Antibody substitutions against a putative pre-16S rRNA nuclease

The target is a putative pre-16S rRNA nuclease from Bacillota: MSRVMGVDFGDVRTGIALSDPSGFLASTLCTITETDMKKVAAQVAALAAQHAVSAIVIGYPKNMNNTLGPRVEKTLAFRDELAGLTGCELVLRDERCTTISATRQLNDTNTRGKKRKAVLDAVAATIILQDYLDSMAR

Starting antibody Fv, heavy then light, each chain numbered sequentially: VH: EVQLVESGGGLVQPGGSLRLSCAASGLTLSDYTMSWVRQAPGKGLEWVSVFRDSGRTRNADSVKGRFTISRDNSKNTLYLQMNSLRAEDTAVYYCARFDYLHYFDVWGQGTTVTVSS VL: DIQMTQSPSSLSASVGDRVTITCRASQSIGIWVNWYQQKPGKAPKLLIYAADFLESGVPSRFSGSGSGTDFTLTISSLQPEDFAIYYCQEGFTEGGEITFGPGTKVDIK

Every structure and every binding outcome below is computed, not measured, and whether any of these antibodies really binds is unknown.

Step 1. Problem: Heavy Tyr100, in CDR3, packs against target Ala102, Gln105, Ile127 and Gln130. What does the substitution Y100Q do? Solution: It ranks worse, and the starting design remains the incumbent. Gln100 makes only marginal contact with target Leu106, Leu120 and Ile127, and heavy Arg56 loses its salt bridge with target Asp134. Probably the flexible, polar Gln cannot replace the broad surface of an aromatic ring.

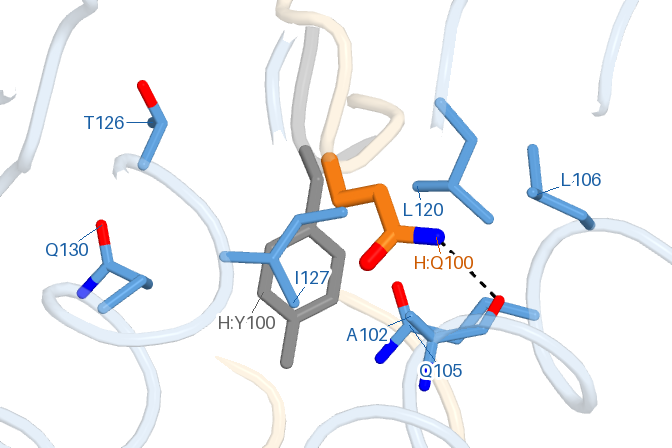
Heavy Y100Q, old side chain gray, new one orange and target residues blue, including Ala102, Gln105, Ile127 and Gln130. The close-ups each come from a single predicted structure, whose polar contacts are dashed; some don't hold up in repeat predictions, and the text doesn't count them.

Step 2. Problem: Light Phe92, in CDR3, holds target Ser27 through a backbone hydrogen bond. What if a bulkier aromatic takes its place, as in F92W? Solution: Predicted affinity rises, and Trp92 joins the incumbent. The backbone bond to Ser27 survives, while the side chain now packs on target Leu18, Ser27 and Leu29. The larger ring likely covers more of this mostly hydrophobic patch.

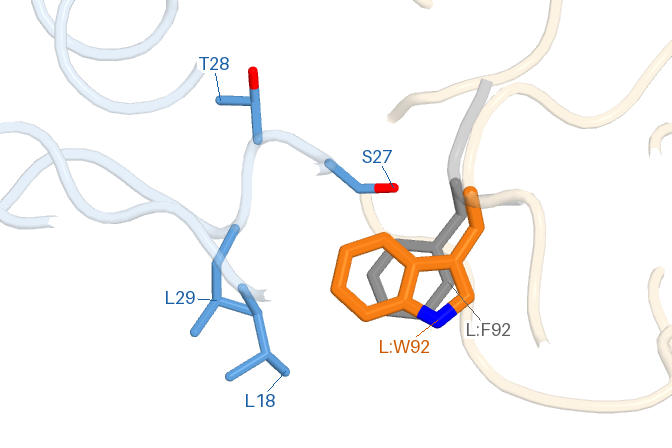
Light F92W beside target Leu18, Ser27, Thr28 and Leu29.

Step 3. Problem: Two heavy CDR3 residues change together, L101R and Y103L. Leu101 packs on target Val123; Tyr103 packs on target Arg112 and hydrogen-bonds to it. Can the loop absorb both changes? Solution: The pair underperforms in silico, so the incumbent stays. Arg101 only grazes target Thr109 and Thr111, and Leu103 finds no lasting partner. A charged side chain is presumably a poor match for Val123, and Leu cannot hydrogen-bond to Arg112, but the two effects are not separated.

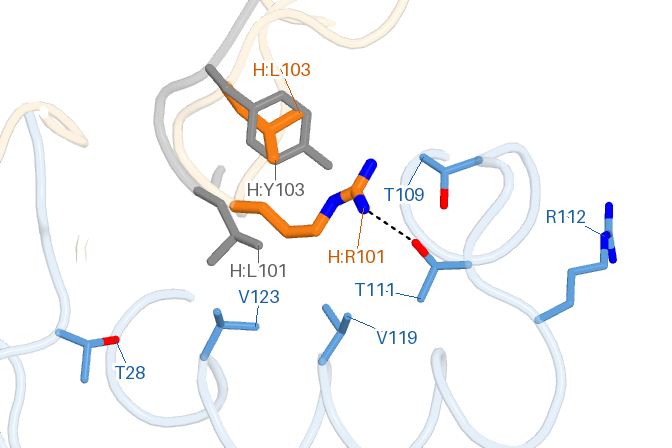
Heavy L101R near target Thr109, Thr111, Val119 and Val123.

Step 4. Problem: Three acidic residues are replaced: heavy D31S in CDR1, heavy D105K in CDR3 and light D52I in CDR2. They form salt bridges with target Arg104, Arg112 and Arg116 respectively. How much do those charges matter? Solution: The triple variant scores below the incumbent, which is retained. Ser31 and Lys105 make only slight contacts, and Ile52 makes none that lasts. Losing negative charge opposite the arginines is a likely cause, though no single substitution can be blamed.

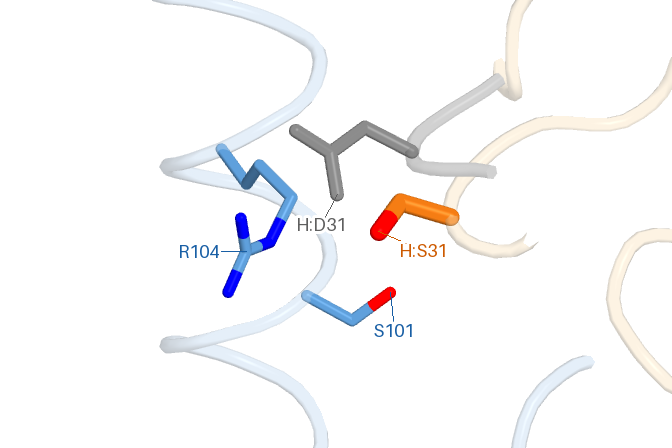
Heavy D31S beside target Ser101 and Arg104.

Step 5. Problem: Heavy Arg52, in CDR2, packs on target Phe24 and Gln130 and forms a salt bridge with target Asp134. Heavy His102, in CDR3, packs on target Leu25 and Ser27 and hydrogen-bonds to the backbone of Ala26. Can tyrosine serve at both places, through R52Y and H102Y? Solution: The calculation strongly disfavors the pair, and the incumbent is unchanged. It settles on no reliable bound arrangement, so new contacts cannot be read. Tyr52 could not restore the positive charge facing Asp134, which may contribute.

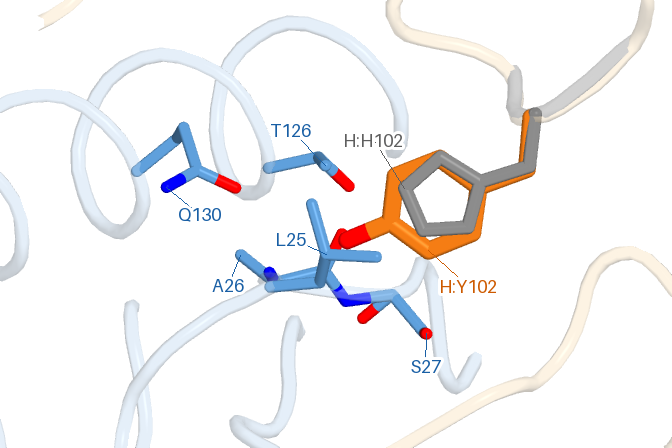
Heavy H102Y laid onto the earlier design's pose, near target Leu25, Ala26 and Ser27.

Step 6. Problem: Heavy Y100H returns to the CDR3 position that packs on target Ala102, Gln105, Ile127 and Gln130. With it comes light G30I, in CDR1, where Gly30 has no steady target contact. Is this a better combination? Solution: It outperforms the incumbent in silico, and both substitutions are carried forward. His100 packs on target Gln105 and Ile127 and hydrogen-bonds to Thr109; Ile30 packs on target Leu29. Some heavy CDR1 packing disappears. Ile30 plausibly helps by adding hydrophobic contact, but the credit cannot be divided.

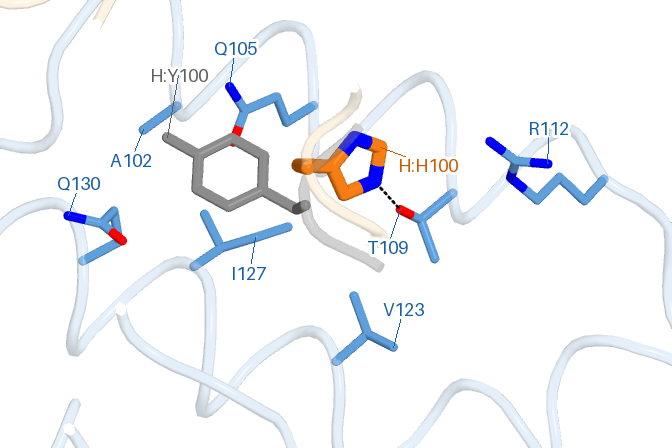
Heavy Y100H among target Gln105, Thr109, Ile127 and Gln130.

Step 7. Problem: Heavy D31L, R52Y and F98Y arrive together. Asp31 makes backbone hydrogen bonds to target Ser101 and Arg104, Arg52 bridges to target Asp134, and Phe98 lightly touches target Leu25. Does the interface survive? Solution: The variant ranks far worse, leaving the incumbent in place. Again no trustworthy pose emerges. Loss of charge at positions 31 and 52 is a reasonable suspicion, not an isolated cause.

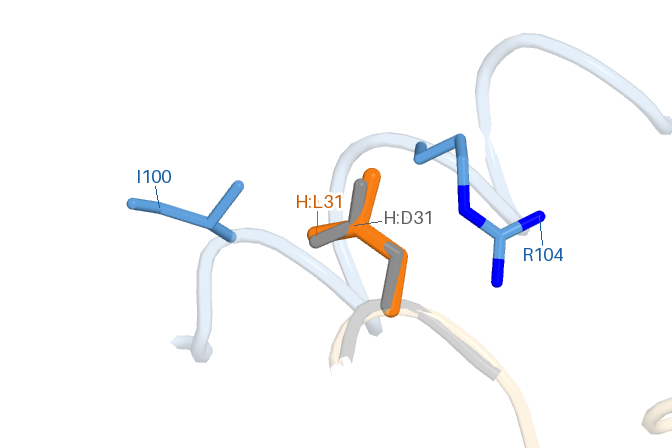
Heavy D31L laid onto the earlier design's pose, near target Ile100 and Arg104.

Step 8. Problem: Three positions change: heavy Y32T in CDR1, heavy L101V in CDR3 and light I30N in CDR1. The original side chains pack on target Arg104, Val123 and Leu29, in that order. Will smaller or more polar replacements do? Solution: Predicted affinity falls sharply, and the incumbent holds. Val101 still packs on Val123, and Asn30 hydrogen-bonds to the backbone of Leu29, but Thr32 has no steady contact. The whole pose shifts, and heavy Asp31 and Asp53 lose their hydrogen bonds to target Ser101. The small Thr may leave a gap where Tyr32 sat, although the trio is tested only as a set.

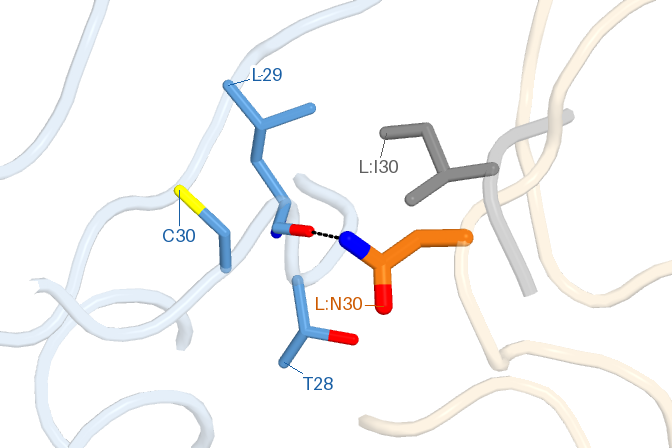
Light I30N beside target Thr28, Leu29 and Cys30.

Step 9. Problem: Heavy Arg58, in CDR2, hydrogen-bonds to target Ser22 and packs on Phe24; heavy Leu101 packs on target Val123; light Ile30 packs on target Leu29. What follows from R58S, L101D and I30F, respectively? Solution: The set is heavily disfavored by the calculation, so nothing is adopted. No dependable pose is available for reading contacts. Placing a charged Asp near hydrophobic Val123 is one plausible fault among the three changes.

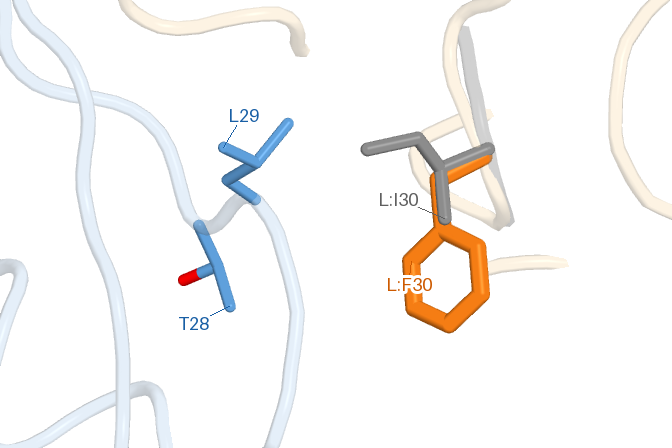
Light I30F laid onto the earlier design's pose, near target Thr28 and Leu29.

Step 10. Problem: Heavy H100Y restores tyrosine where His100 packs on target Gln105 and Ile127 and hydrogen-bonds to Thr109. Light W92L replaces the Trp that packs on target Leu18, Ser27 and Leu29. Is the exchange worthwhile? Solution: The double variant scores below the incumbent, which stands. Tyr100 packs on target Thr99, Ala102, Ile127 and Gln130. Leu92 keeps its backbone bond to Ser27 but loses the packing, probably because it is smaller and lacks an aromatic ring. Which change costs more remains unresolved.

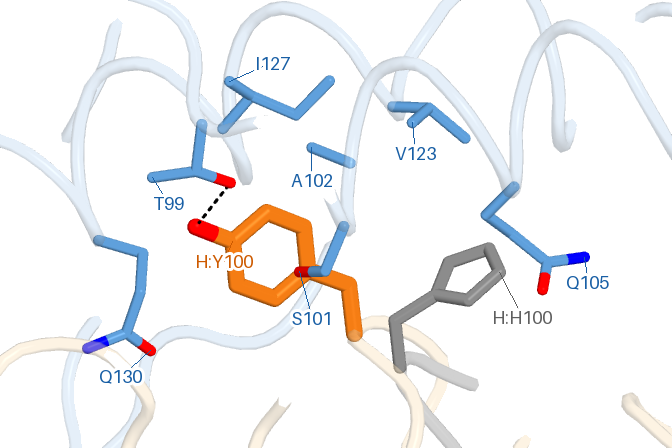
Heavy H100Y among target Thr99, Ala102, Ile127 and Gln130.

Step 11. Problem: Heavy His102 hydrogen-bonds to the backbone of target Ala26 and packs on Ser27. What if H102G alone removes its side chain? Solution: It ranks far worse than the incumbent, which is kept. No reliable pose forms. Glycine has no side chain with which to make either contact, a likely reason for the loss.

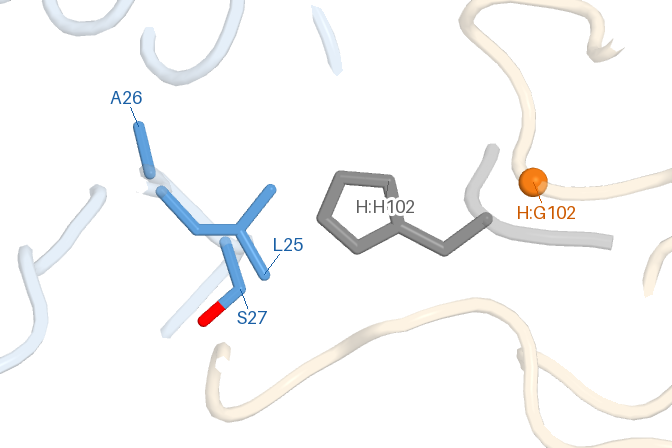
Heavy H102G near target Leu25, Ala26 and Ser27.

Step 12. Problem: Heavy R56N in CDR2, heavy D99F in CDR3 and light T93G in CDR3 come as a set. Arg56 packs on target Phe24, Asp134 and Ala137 and bridges to Asp134; Asp99 bridges to target Arg112; Thr93 packs on target Leu25. Can the design afford these exchanges? Solution: The set is favored by the calculation and becomes the incumbent. Asn56 hydrogen-bonds to the backbone of Asp134, Phe99 packs on target Arg104 and Gln105, and Gly93 makes only light contact. Phe99's aromatic surface may offset the lost salt bridges, but no substitution is isolated.

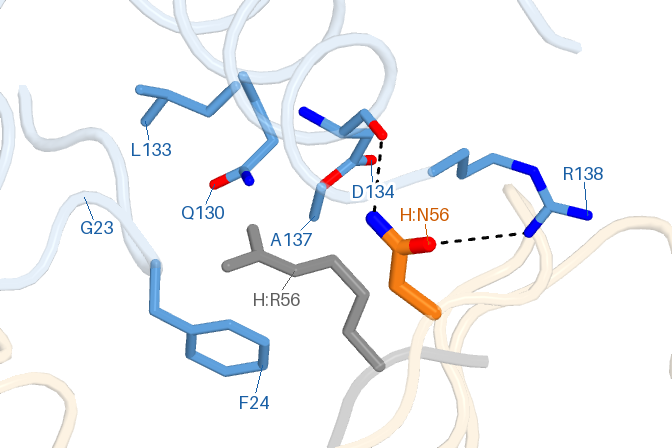
Heavy R56N near target Phe24, Asp134, Ala137 and Arg138.

Step 13. Problem: Light Ile98, in CDR3, packs on target Leu25. Would histidine, through I98H, suit that spot? Solution: The variant falls far below the incumbent, which remains. His98 scarcely meets Leu25, and the pose shifts. Heavy Asp31 gains a salt bridge with target Arg104, yet heavy Asn56 loses its hydrogen bond to Asp134. A polar side chain is probably a poor partner for Leu25.

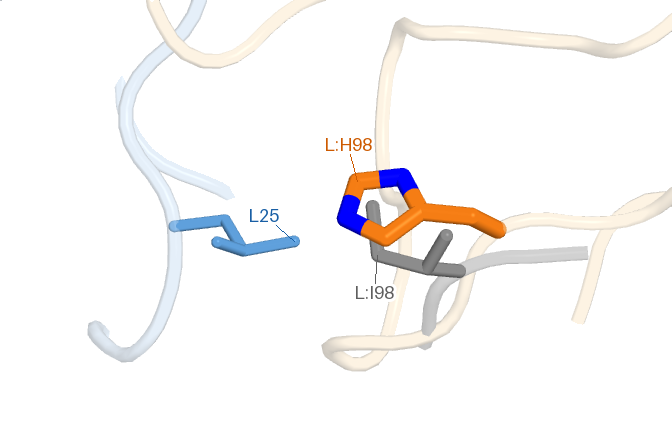
Light I98H beside target Leu25.

Step 14. Problem: Light Tyr49, a framework residue, hydrogen-bonds to target Arg112. What changes when Y49F removes the hydroxyl? Solution: Almost nothing: the variant ranks level with the incumbent and is not adopted. Phe49 packs on Arg112 instead, and this contact may compensate for the missing hydrogen bond.

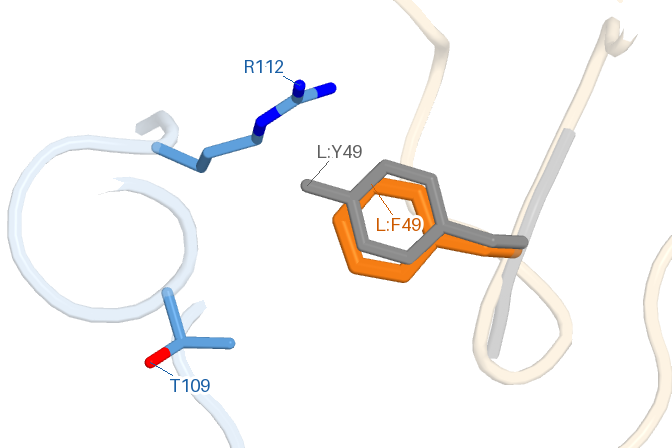
Light Y49F near target Thr109 and Arg112.

The best design overall is the one from step 12, with predicted binding far better than the start. It carries heavy R56N, D99F and Y100H, and light G30I, F92W and T93G: VH: EVQLVESGGGLVQPGGSLRLSCAASGLTLSDYTMSWVRQAPGKGLEWVSVFRDSGNTRNADSVKGRFTISRDNSKNTLYLQMNSLRAEDTAVYYCARFFHLHYFDVWGQGTTVTVSS VL: DIQMTQSPSSLSASVGDRVTITCRASQSIIIWVNWYQQKPGKAPKLLIYAADFLESGVPSRFSGSGSGTDFTLTISSLQPEDFAIYYCQEGWGEGGEITFGPGTKVDIK

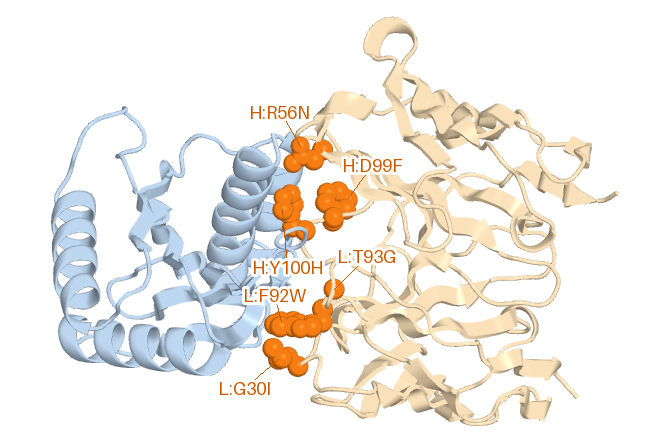
The whole final complex, target pale blue and binder pale orange, with side chains that differ from the start as orange spheres.

What this target wants from a binder, as far as the predictions show, is hydrophobic and aromatic packing framed by well-placed charge. The clearest lessons come from single substitutions. They favor Trp over Phe at light 92, Ile over His at light 98, and His over Gly at heavy 102; light 49 accepts Tyr or Phe. At heavy 100 an aromatic ring looks important, since Gln alone does worse than Tyr, but His and Tyr are never compared in isolation.

Other lessons are tentative because changes came together. The predictions favor keeping Arg at heavy 52, facing Asp134, and Asp at heavy 31. They also favor a hydrophobic residue at heavy 101, near Val123, and Ile at light 30, against Leu29. The gain from heavy Asn56 and Phe99 with light Gly93 belongs to the set. Best avoided are charge beside Val123, polar replacements against Leu25, and wholesale removal of the acids facing the target's arginines.